Researcher: The target is a helix-turn-helix domain-containing protein from Megasphaera.

Target sequence: MGRKKRVPLNPWETAYTTREDGHYIRLGDSFLESKAVQGLNHATFRVLIQMIKACAGKKEFTFSRPYYTQKCGLQNRTVIRAVDELEEKGFIKVVHEKYSRTGNKYAWSNDWKGRK

Starting minibinder: GVEEFIEEIEELVKKNKSKNLTKLLKFLFKDIKDDDPELYKRLKSLIKRKSSSSSSSSNYVEIPLSSIDKIFPIIRKYEEEKNSQ

In silico complex, binder last:
Amino acid sequence: MGRKKRVPLNPWETAYTTREDGHYIRLGDSFLESKAVQGLNHATFRVLIQMIKACAGKKEFTFSRPYYTQKCGLQNRTVIRAVDELEEKGFIKVVHEKYSRTGNKYAWSNDWKGRK
Amino acid sequence: GVEEFIEEIEELVKKNKSKNLTKLLKFLFKDIKDDDPELYKRLKSLIKRKSSSSSSSSNYVEIPLSSIDKIFPIIRKYEEEKNSQ
């Protein structure tokens, strides 16, 4: 009896794997179909995808405004608002304020799954 | 640029059998529809080629990291222009 009860994997848990054609991220159907994701601002969604790429499967990750403005092609204020939206909607939570000069340290949160 | 973007989208559509890839791409292309209707028309036609797939073979979408570097700059361009009003 090797059965384990599992919560569906979050995107960041499979975001960085190796295959013959290179590294990739996985975005699950429950994530993509959720009202939380469907309701995100488009710029916020791009920031979220870049976070999933950058965290490389880690539960905690640092945010860097210069990195994300460059990678997303967004103004600094837009990136800040995107991070605020992600926190408000339960995708991330702050675990260390002012972790660096460029931003906080965040952890992934599953709170978005309980919202409709 | 644009032709390389189209080729990358075509490859993503071929590799992924999930109908959620189609929904994701339509969501990402939303801003292109307003700013470059001809490109959007080409993208819609490309995506529609997969509409004959009757079932998903998986419950996730896989996006290669190289694809993110090729696709997202084009989408970011349209989103950035709209937000700069």
């Amino acid at each position: 009896m090797g059965r384990k009860k599992r919560v569906p994997l979050n995107p960041w848990e499979t975001a960085y794997t190796t295959r013959e054609d290179g590294h990739y991220i996985r975005l699950g159907d429950s994530f993509l179909e959720s009202k939380a994701v469907q309701g995100l601002n488009h710029a916020t969604f791009r920031v979220l995808i870049q976070m999933i790429k950058a965290c490389a499967g880690k539960k905690e990750f640092t945010f860097s405004r210069p990195y994300y403005t460059q990678k997303c092609g967004l103004q600094n204020r837009t990136v800040i608002r995107a991070v605020d939206e992600l926190e408000e909607k339960g995708f991330i939570k702050v675990v260390h304020e002012k972790y660096s000069r460029t931003g906080n340290k965040y952890a992934w949160s599953n709170d978005w799954k309980g919202r409709k | 640029g644009v032709e390389e973007f189209i080729e990358e989208i075509e490859e993503l559509v071929k590799k992924n059998k999930s109908k959620n890839l189609t929904k994701l791409l339509k969501f990402l292309f939303k801003d292109i529809k307003d700013d470059d209707p001809e490109l959007y028309k080409r993208l819609k036609s490309l995506i529609k080629r997969k509409s004959s797939s009757s079932s998903s073979s998986s419950n996730y979408v896989e996006i290669p990291l190289s694809s993110i570097d090729k696709i997202f700059p084009i989408i970011r361009k349209y989103e950035e222009e709209k937000n700069s009003q």

Modeller: Every structure and outcome here is a computational prediction, with nothing measured in a lab.

Researcher: What happens with p.Asn59Leu, p.Glu62Thr and p.Ile63Lys in the binder?

Modeller: They are predicted to impair binding severely, so the starting design remains the incumbent. Binder Glu62 originally forms salt bridges with target Arg19 and Arg26, while binder Ile63 pairs backbones with target Ile25 and rests against it. The variant cannot be placed reliably; removing the acid and putting a charge beside a hydrophobic residue may both hurt.

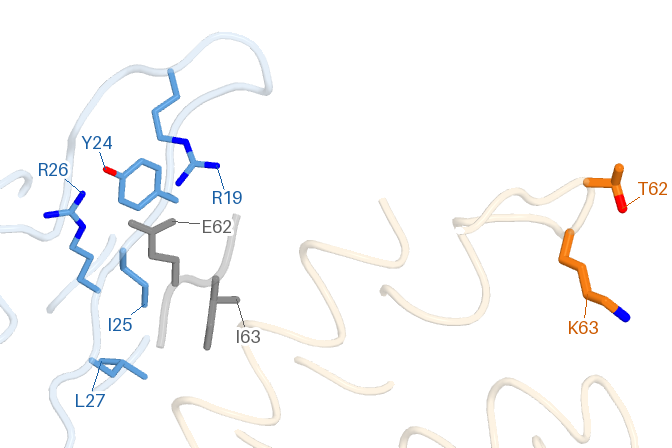
Substitutions p.Glu62Thr and p.Ile63Lys overlaid on the earlier pose, with old side chains gray, new ones orange, and target residues including Arg19, Ile25 and Arg26 blue. Dashes in these pictures mark polar contacts in a single prediction; the text goes by what most predictions agree on, which may be fewer bonds.

Researcher: What about p.Asn20Leu, p.Asn59Lys and p.Arg76Ile?

Modeller: This variant far outperforms the start in silico and becomes the incumbent. Binder position 20 trades hydrogen bonds to target Asp29 and Glu33 for packing against Asp29 and Leu32. Binder Lys59 keeps the backbone bond to target Asp29. Where arginine touched target Gly73, binder Ile76 nestles among target Ala43, Arg46 and Leu74. Hydrophobic side chains may suit both patches, though no substitution is isolated.

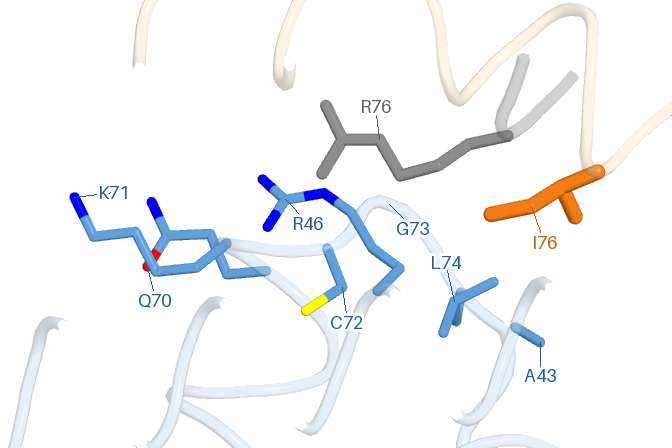
Substitution p.Arg76Ile with target Ala43, Arg46, Gly73 and Leu74.

Researcher: And p.Asp69Gln with p.Phe72Met?

Modeller: The pair is predicted to improve binding and is carried forward. Binder position 69 gives up its salt bridge to target Arg46, leaving no lasting contact. Binder Met72 retains target Phe45 and Arg46 and adds His42, which binder Ile76 now reaches too. Flexible methionine may fit this surface more easily than a rigid ring.

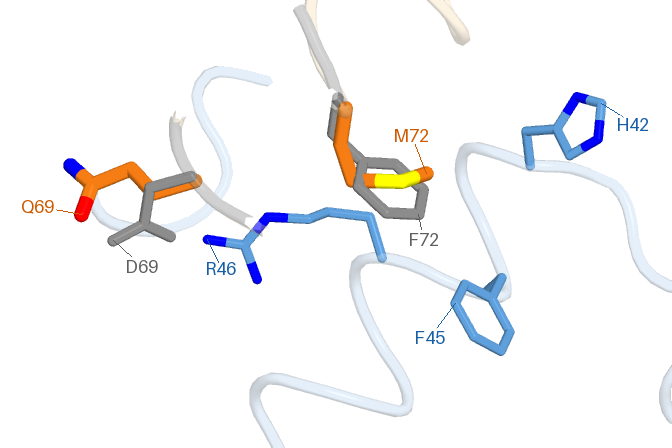
Substitutions p.Phe72Met and p.Asp69Gln with target His42, Phe45 and Arg46.

Researcher: How do p.Phe27Leu and p.Leu65His fare?

Modeller: They underperform badly in silico and are dropped. Binder Phe27 spans target Gln38, Leu40, His42 and Phe45, with a backbone hydrogen bond to His42; the smaller leucine reaches only Gln38 and Phe45. Binder His65 keeps the backbone bond to target His23 but loses Ile25. Either substitution could be responsible.

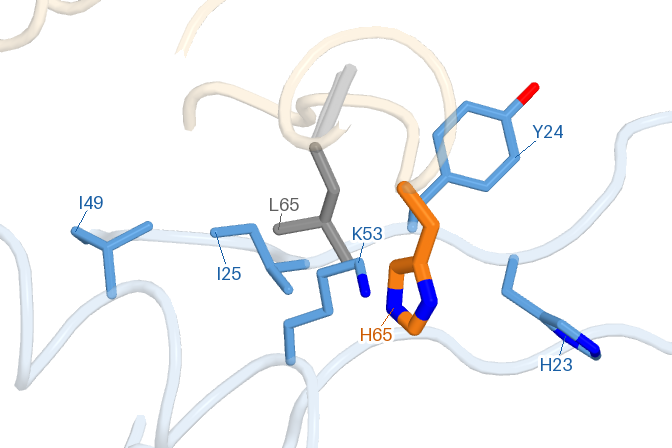
Substitution p.Leu65His with target His23, Tyr24, Ile25 and Lys53.

Researcher: What if p.Leu65His comes with p.Gln69Asp?

Modeller: Predicted binding is greatly impaired, and the incumbent stays. Binder Asp69 gains a salt bridge to target Lys53, but binder His65 again misses target Ile25. Farther away, binder Phe27 loses target Leu40 and its bond to His42, so the new charge pair may come at the expense of fit elsewhere.

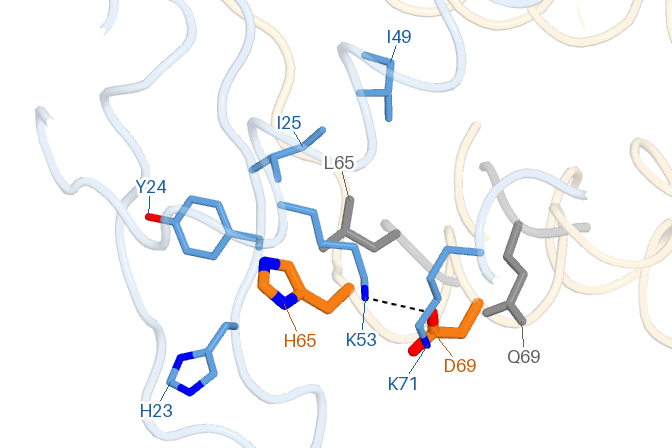
Substitutions p.Leu65His and p.Gln69Asp with target His23, Ile25 and Lys53.

Researcher: And p.Asp34Glu with p.Leu65His?

Modeller: That roughly ties the incumbent in silico and is not adopted. Neither acid at binder position 34 engages the target. Binder His65 leaves target Tyr24 but holds Ile25 and Lys53 and hydrogen-bonds to Gln50, suggesting that histidine can be accommodated here.

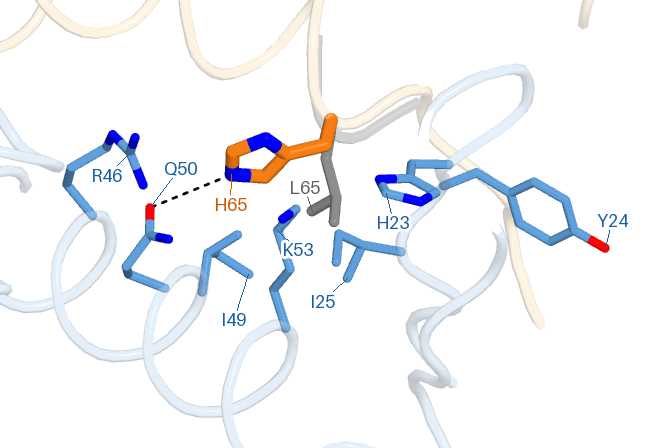
Substitution p.Leu65His with target Ile25, Gln50 and Lys53.

Researcher: What comes of p.Asp31Ser, p.Leu65His and p.Gln69Asp?

Modeller: The combination heavily underperforms in silico and is discarded. Binder Ser31 lacks aspartate's hydrogen bond to target His42, and binder His65 loses target Ile25. The salt bridge from binder Asp69 to target Lys53 returns, again alongside loss of binder Phe27's backbone bond.

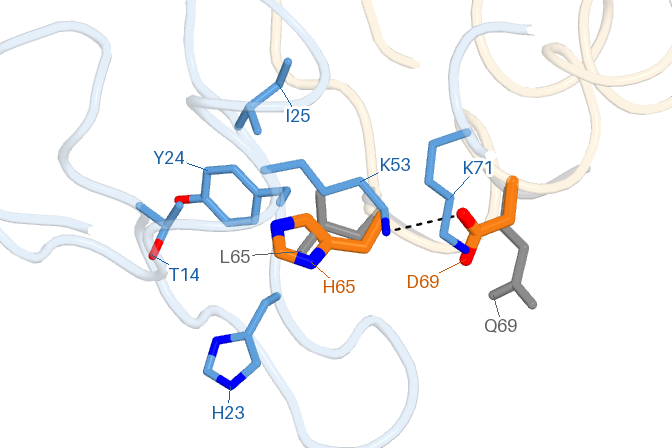
Substitutions p.Leu65His and p.Gln69Asp with target His23, Ile25 and Lys53, the old binder overlaid on the new pose.

Researcher: How about p.Phe27Leu with p.Gln69Asp?

Modeller: These are predicted to impair binding sharply, so neither stays. Binder Leu27 loses target Leu40 and His42, and binder Met72 and Ile75 also let go of that histidine. Binder Asp69 pairs with target Lys53, apparently without compensating.

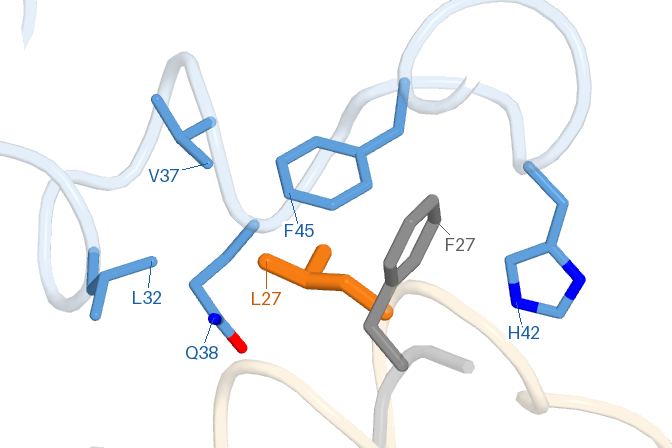
Substitution p.Phe27Leu with target Gln38, His42 and Phe45, the old binder overlaid on the new pose.

Researcher: And p.Phe27Leu with p.Asp34Glu?

Modeller: The incumbent far outperforms this pair in silico. Binder Leu27 touches only target Val37 and Phe45, while binder Glu34 makes no stable contact. Since p.Asp34Glu also appeared in a neutral round, losing the broad aromatic ring is the likelier cause.

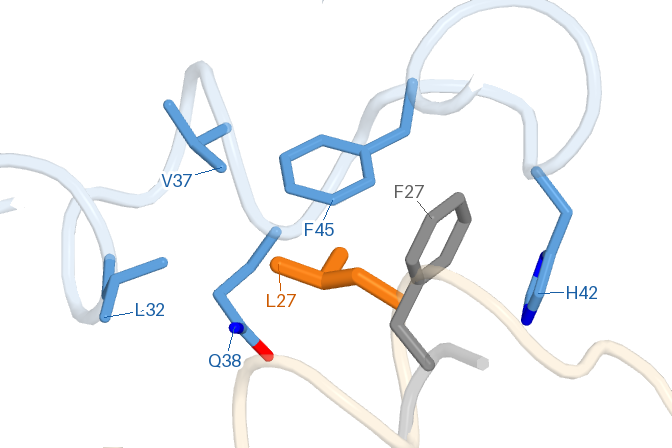
Substitution p.Phe27Leu with target Val37, His42 and Phe45, the old binder overlaid on the new pose.

Researcher: What do p.Phe27Leu, p.Ile47Val and p.Leu65His do together?

Modeller: They underperform in silico, though less drastically, and are set aside. Binder Leu27 meets target Val37, Gln38 and Phe45, but target His42 loses its contacts with binder positions 27, 31 and 72. Binder His65 misses target Ile25. Binder position 47 stays off the interface, and the contacts don't explain the milder drop.

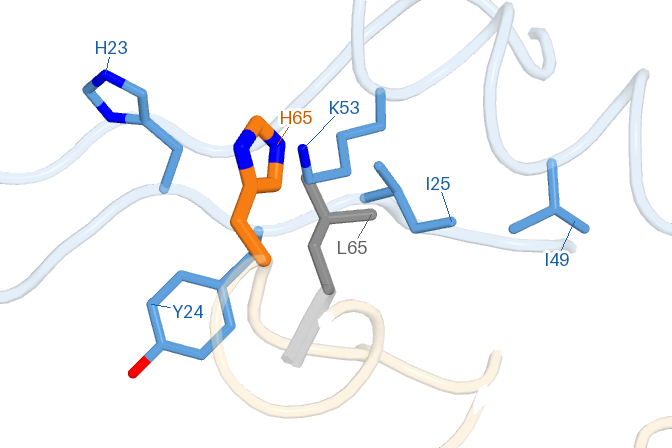
Substitution p.Leu65His with target His23, Tyr24, Ile25 and Lys53.

Researcher: What about p.Asp31Glu, p.Ile76Leu and p.Glu79Lys?

Modeller: A large impairment of binding is predicted, leaving the incumbent in place. Binder Glu79 accepts hydrogen bonds from the backbone of target His42 and Ala43, at the start of a helix, where acids are generally favorable. Lysine cannot accept them and only grazes target Asn41. Binder Glu31 also lacks the hydrogen bond to target His42, and binder Leu76 misses target Leu74, so the cost may be shared.

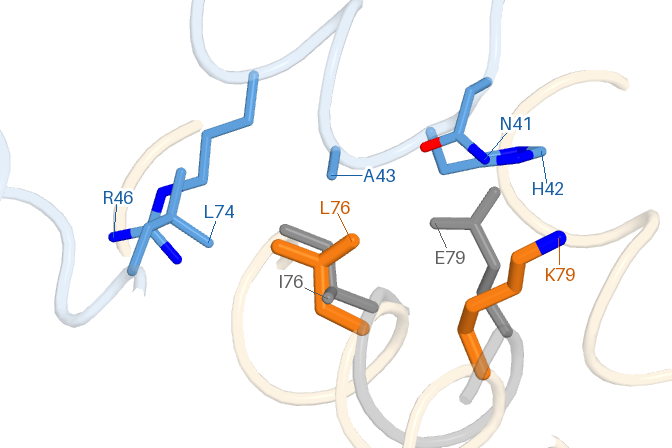
Substitutions p.Ile76Leu and p.Glu79Lys with target Asn41, His42, Ala43 and Leu74.

Researcher: And p.Leu65His with p.Met72Phe?

Modeller: Predicted binding is essentially unchanged, and the incumbent stands. Binder Phe72 keeps target Phe45 and Arg46 and exchanges His42 for Ile49, perhaps an even trade. Binder His65 retains target His23 and Lys53 without Tyr24 or Ile25, so losing Ile25 is unlikely by itself to explain the earlier drops.

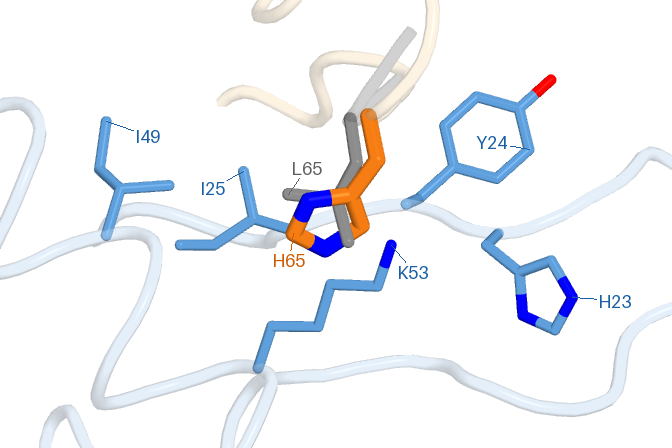
Substitution p.Leu65His with target His23, Ile49 and Lys53.

Researcher: How does the round with p.Leu20Gln and p.Ile76Asn go?

Modeller: The variant underperforms by a wide margin in silico and is dropped. Binder Gln20 hydrogen-bonds to target Asp29 but loses Leu32. Binder Asn76 merely brushes target His42, Ala43, Arg46 and Leu74, where isoleucine sat snugly. Polar amides seem poor replacements for this hydrophobic packing.

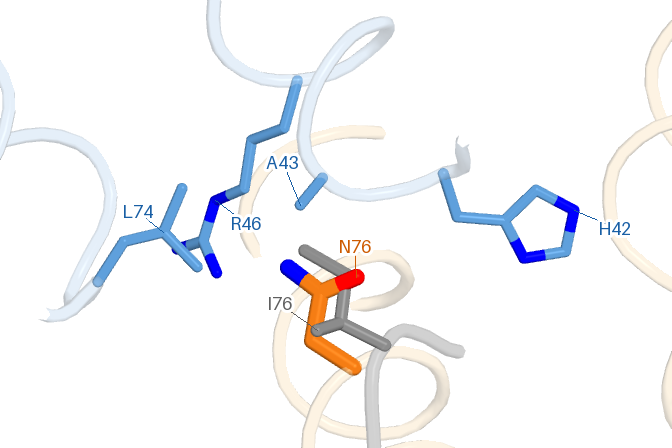
Substitution p.Ile76Asn with target His42, Ala43, Arg46 and Leu74.

Researcher: And p.Asp31Gln with p.Ile76Thr?

Modeller: They are predicted to impair binding greatly and are not kept. Binder Gln31 hardly reaches target His42, forfeiting the hydrogen bond. Binder Thr76 gains one to target Arg46 but loses Leu74. Threonine is branched like isoleucine, yet may be too small and polar here.

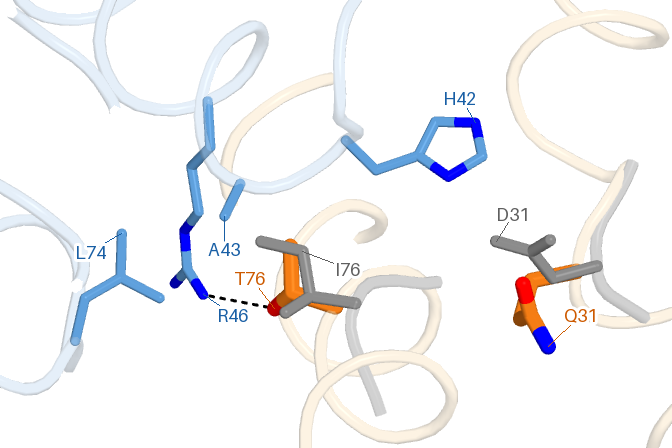
Substitutions p.Ile76Thr and p.Asp31Gln with target His42, Arg46 and Leu74.

Researcher: What follows from p.Phe27Arg, p.Ile63Tyr and p.Pro64Ala?

Modeller: This set severely underperforms the incumbent in silico and is rejected. No dependable arrangement emerges, so new contacts are unknown. Arginine brings a charge where binder Phe27 lay against target Phe45, while the other substitutions may disturb the binder strand, where Ile63 bonds to target Ile25 and Pro64 leans on target Tyr24.

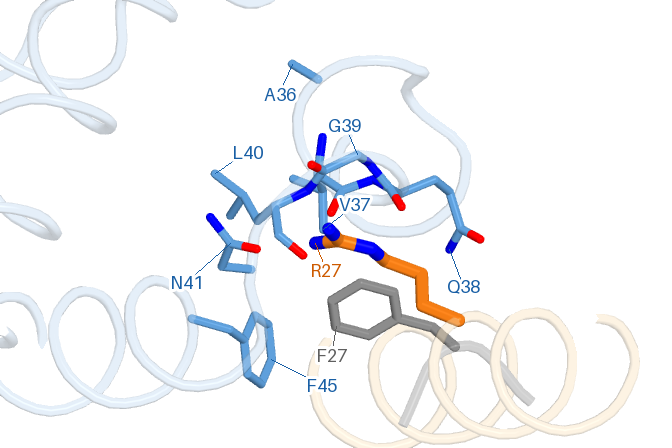
Substitution p.Phe27Arg overlaid on the earlier pose, with target Gln38, Leu40 and Phe45.

Researcher: How about p.Asp35Ile with p.Leu65His?

Modeller: Binding is predicted to improve, and this becomes the incumbent. Binder His65 gives up target Tyr24, keeps His23, Ile25 and Lys53, and hydrogen-bonds to Gln50. That bond also appeared in a neutral round, however, and binder position 35 has no persistent target contact before or after. The contacts leave the gain unexplained.

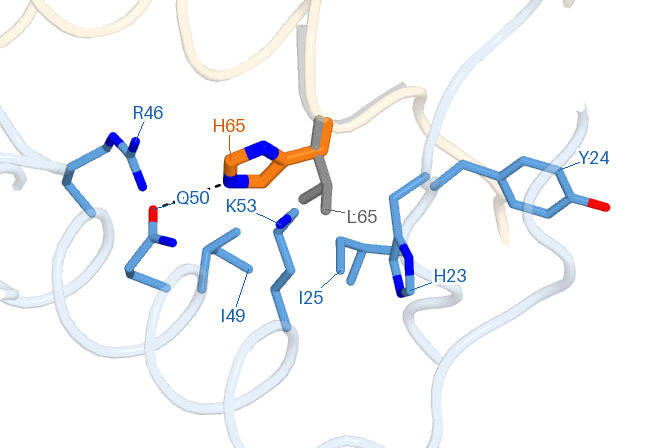
Substitution p.Leu65His with target His23, Ile25, Gln50 and Lys53.

Researcher: And p.Phe27Leu with p.Asn83Ala?

Modeller: In silico, the pair greatly underperforms the new incumbent and is discarded. Binder Leu27 keeps only target Phe45, the binder shifts, and its His65 loses the bond to target Gln50. Binder position 83 is off the interface either way, again suggesting that the ring matters.

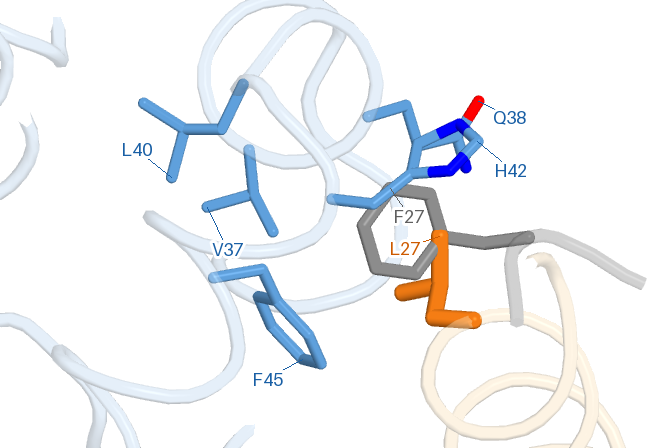
Substitution p.Phe27Leu with target Gln38, Leu40, His42 and Phe45.

Researcher: What about p.Leu28Pro and p.Lys30Met?

Modeller: They are predicted to impair binding severely, and neither is retained. In the incumbent, binder Leu28 lies against target Phe45, while binder Lys30 touches target His42 and hydrogen-bonds to the backbone of Gln38. The variant has no trustworthy placement. Proline probably distorts the binder helix, and methionine's side chain cannot donate that bond.

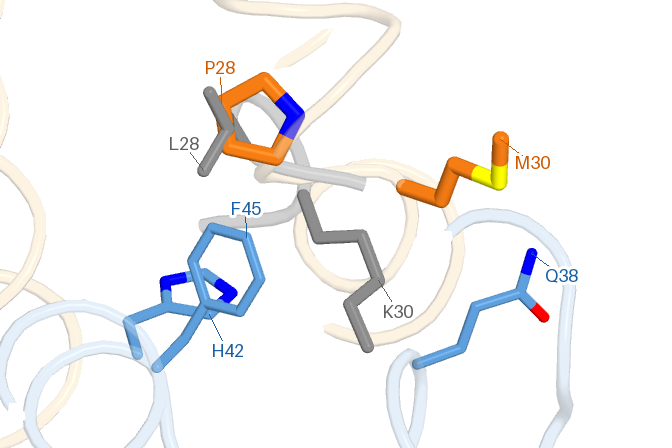
Substitutions p.Leu28Pro and p.Lys30Met with target Gln38, His42 and Phe45.

Researcher: Which design is best overall?

Modeller: The one carrying p.Asn20Leu, p.Asp35Ile, p.Asn59Lys, p.Leu65His, p.Asp69Gln, p.Phe72Met and p.Arg76Ile. It far outperforms the start in silico, with a confidently predicted interface.

Final sequence: GVEEFIEEIEELVKKNKSKLLTKLLKFLFKDIKDIDPELYKRLKSLIKRKSSSSSSSSKYVEIPHSSIQKIMPIIIKYEEEKNSQ

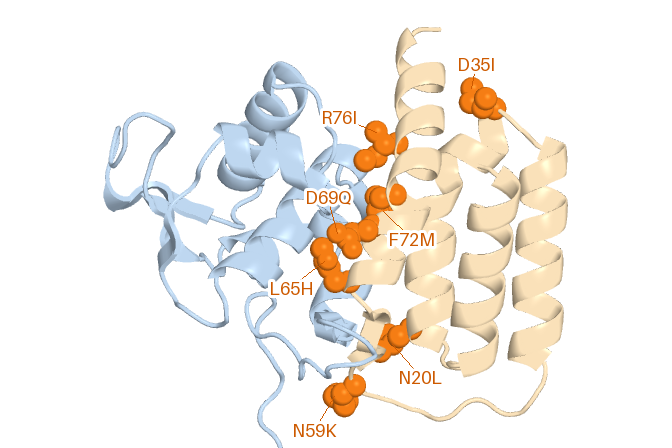
The whole final complex, with the target pale blue, the binder pale orange, and side chains that differ from the start as orange spheres.

Researcher: So what does this target want from a binder?

Modeller: The predictions favor a binder strand and its flanking residues, positions 59 to 65, bonding to the backbone of target His23, Ile25, Leu27 and Asp29. The favored version has an acid at 62 facing target Arg26, isoleucine at 63, and leucine or histidine at 65.

They also favor two binder helices enclosing target His42 and Phe45. One supplies aromatic Phe27, hydrophobic Leu20, Leu24 and Leu28, and hydrogen bonds from Lys30 and Asp31. The other supplies methionine or phenylalanine at 72, Ile76 reaching target Leu74, and Glu79 capping the target helix.

Because substitutions came in groups, individual preferences are inferred. In the binder, the predictions argue against leucine at 27, proline at 28, polar residues at 76, lysine at 63 or 79, and a return to aspartate at 69, whose salt bridge repeatedly comes with lost contacts around target His42.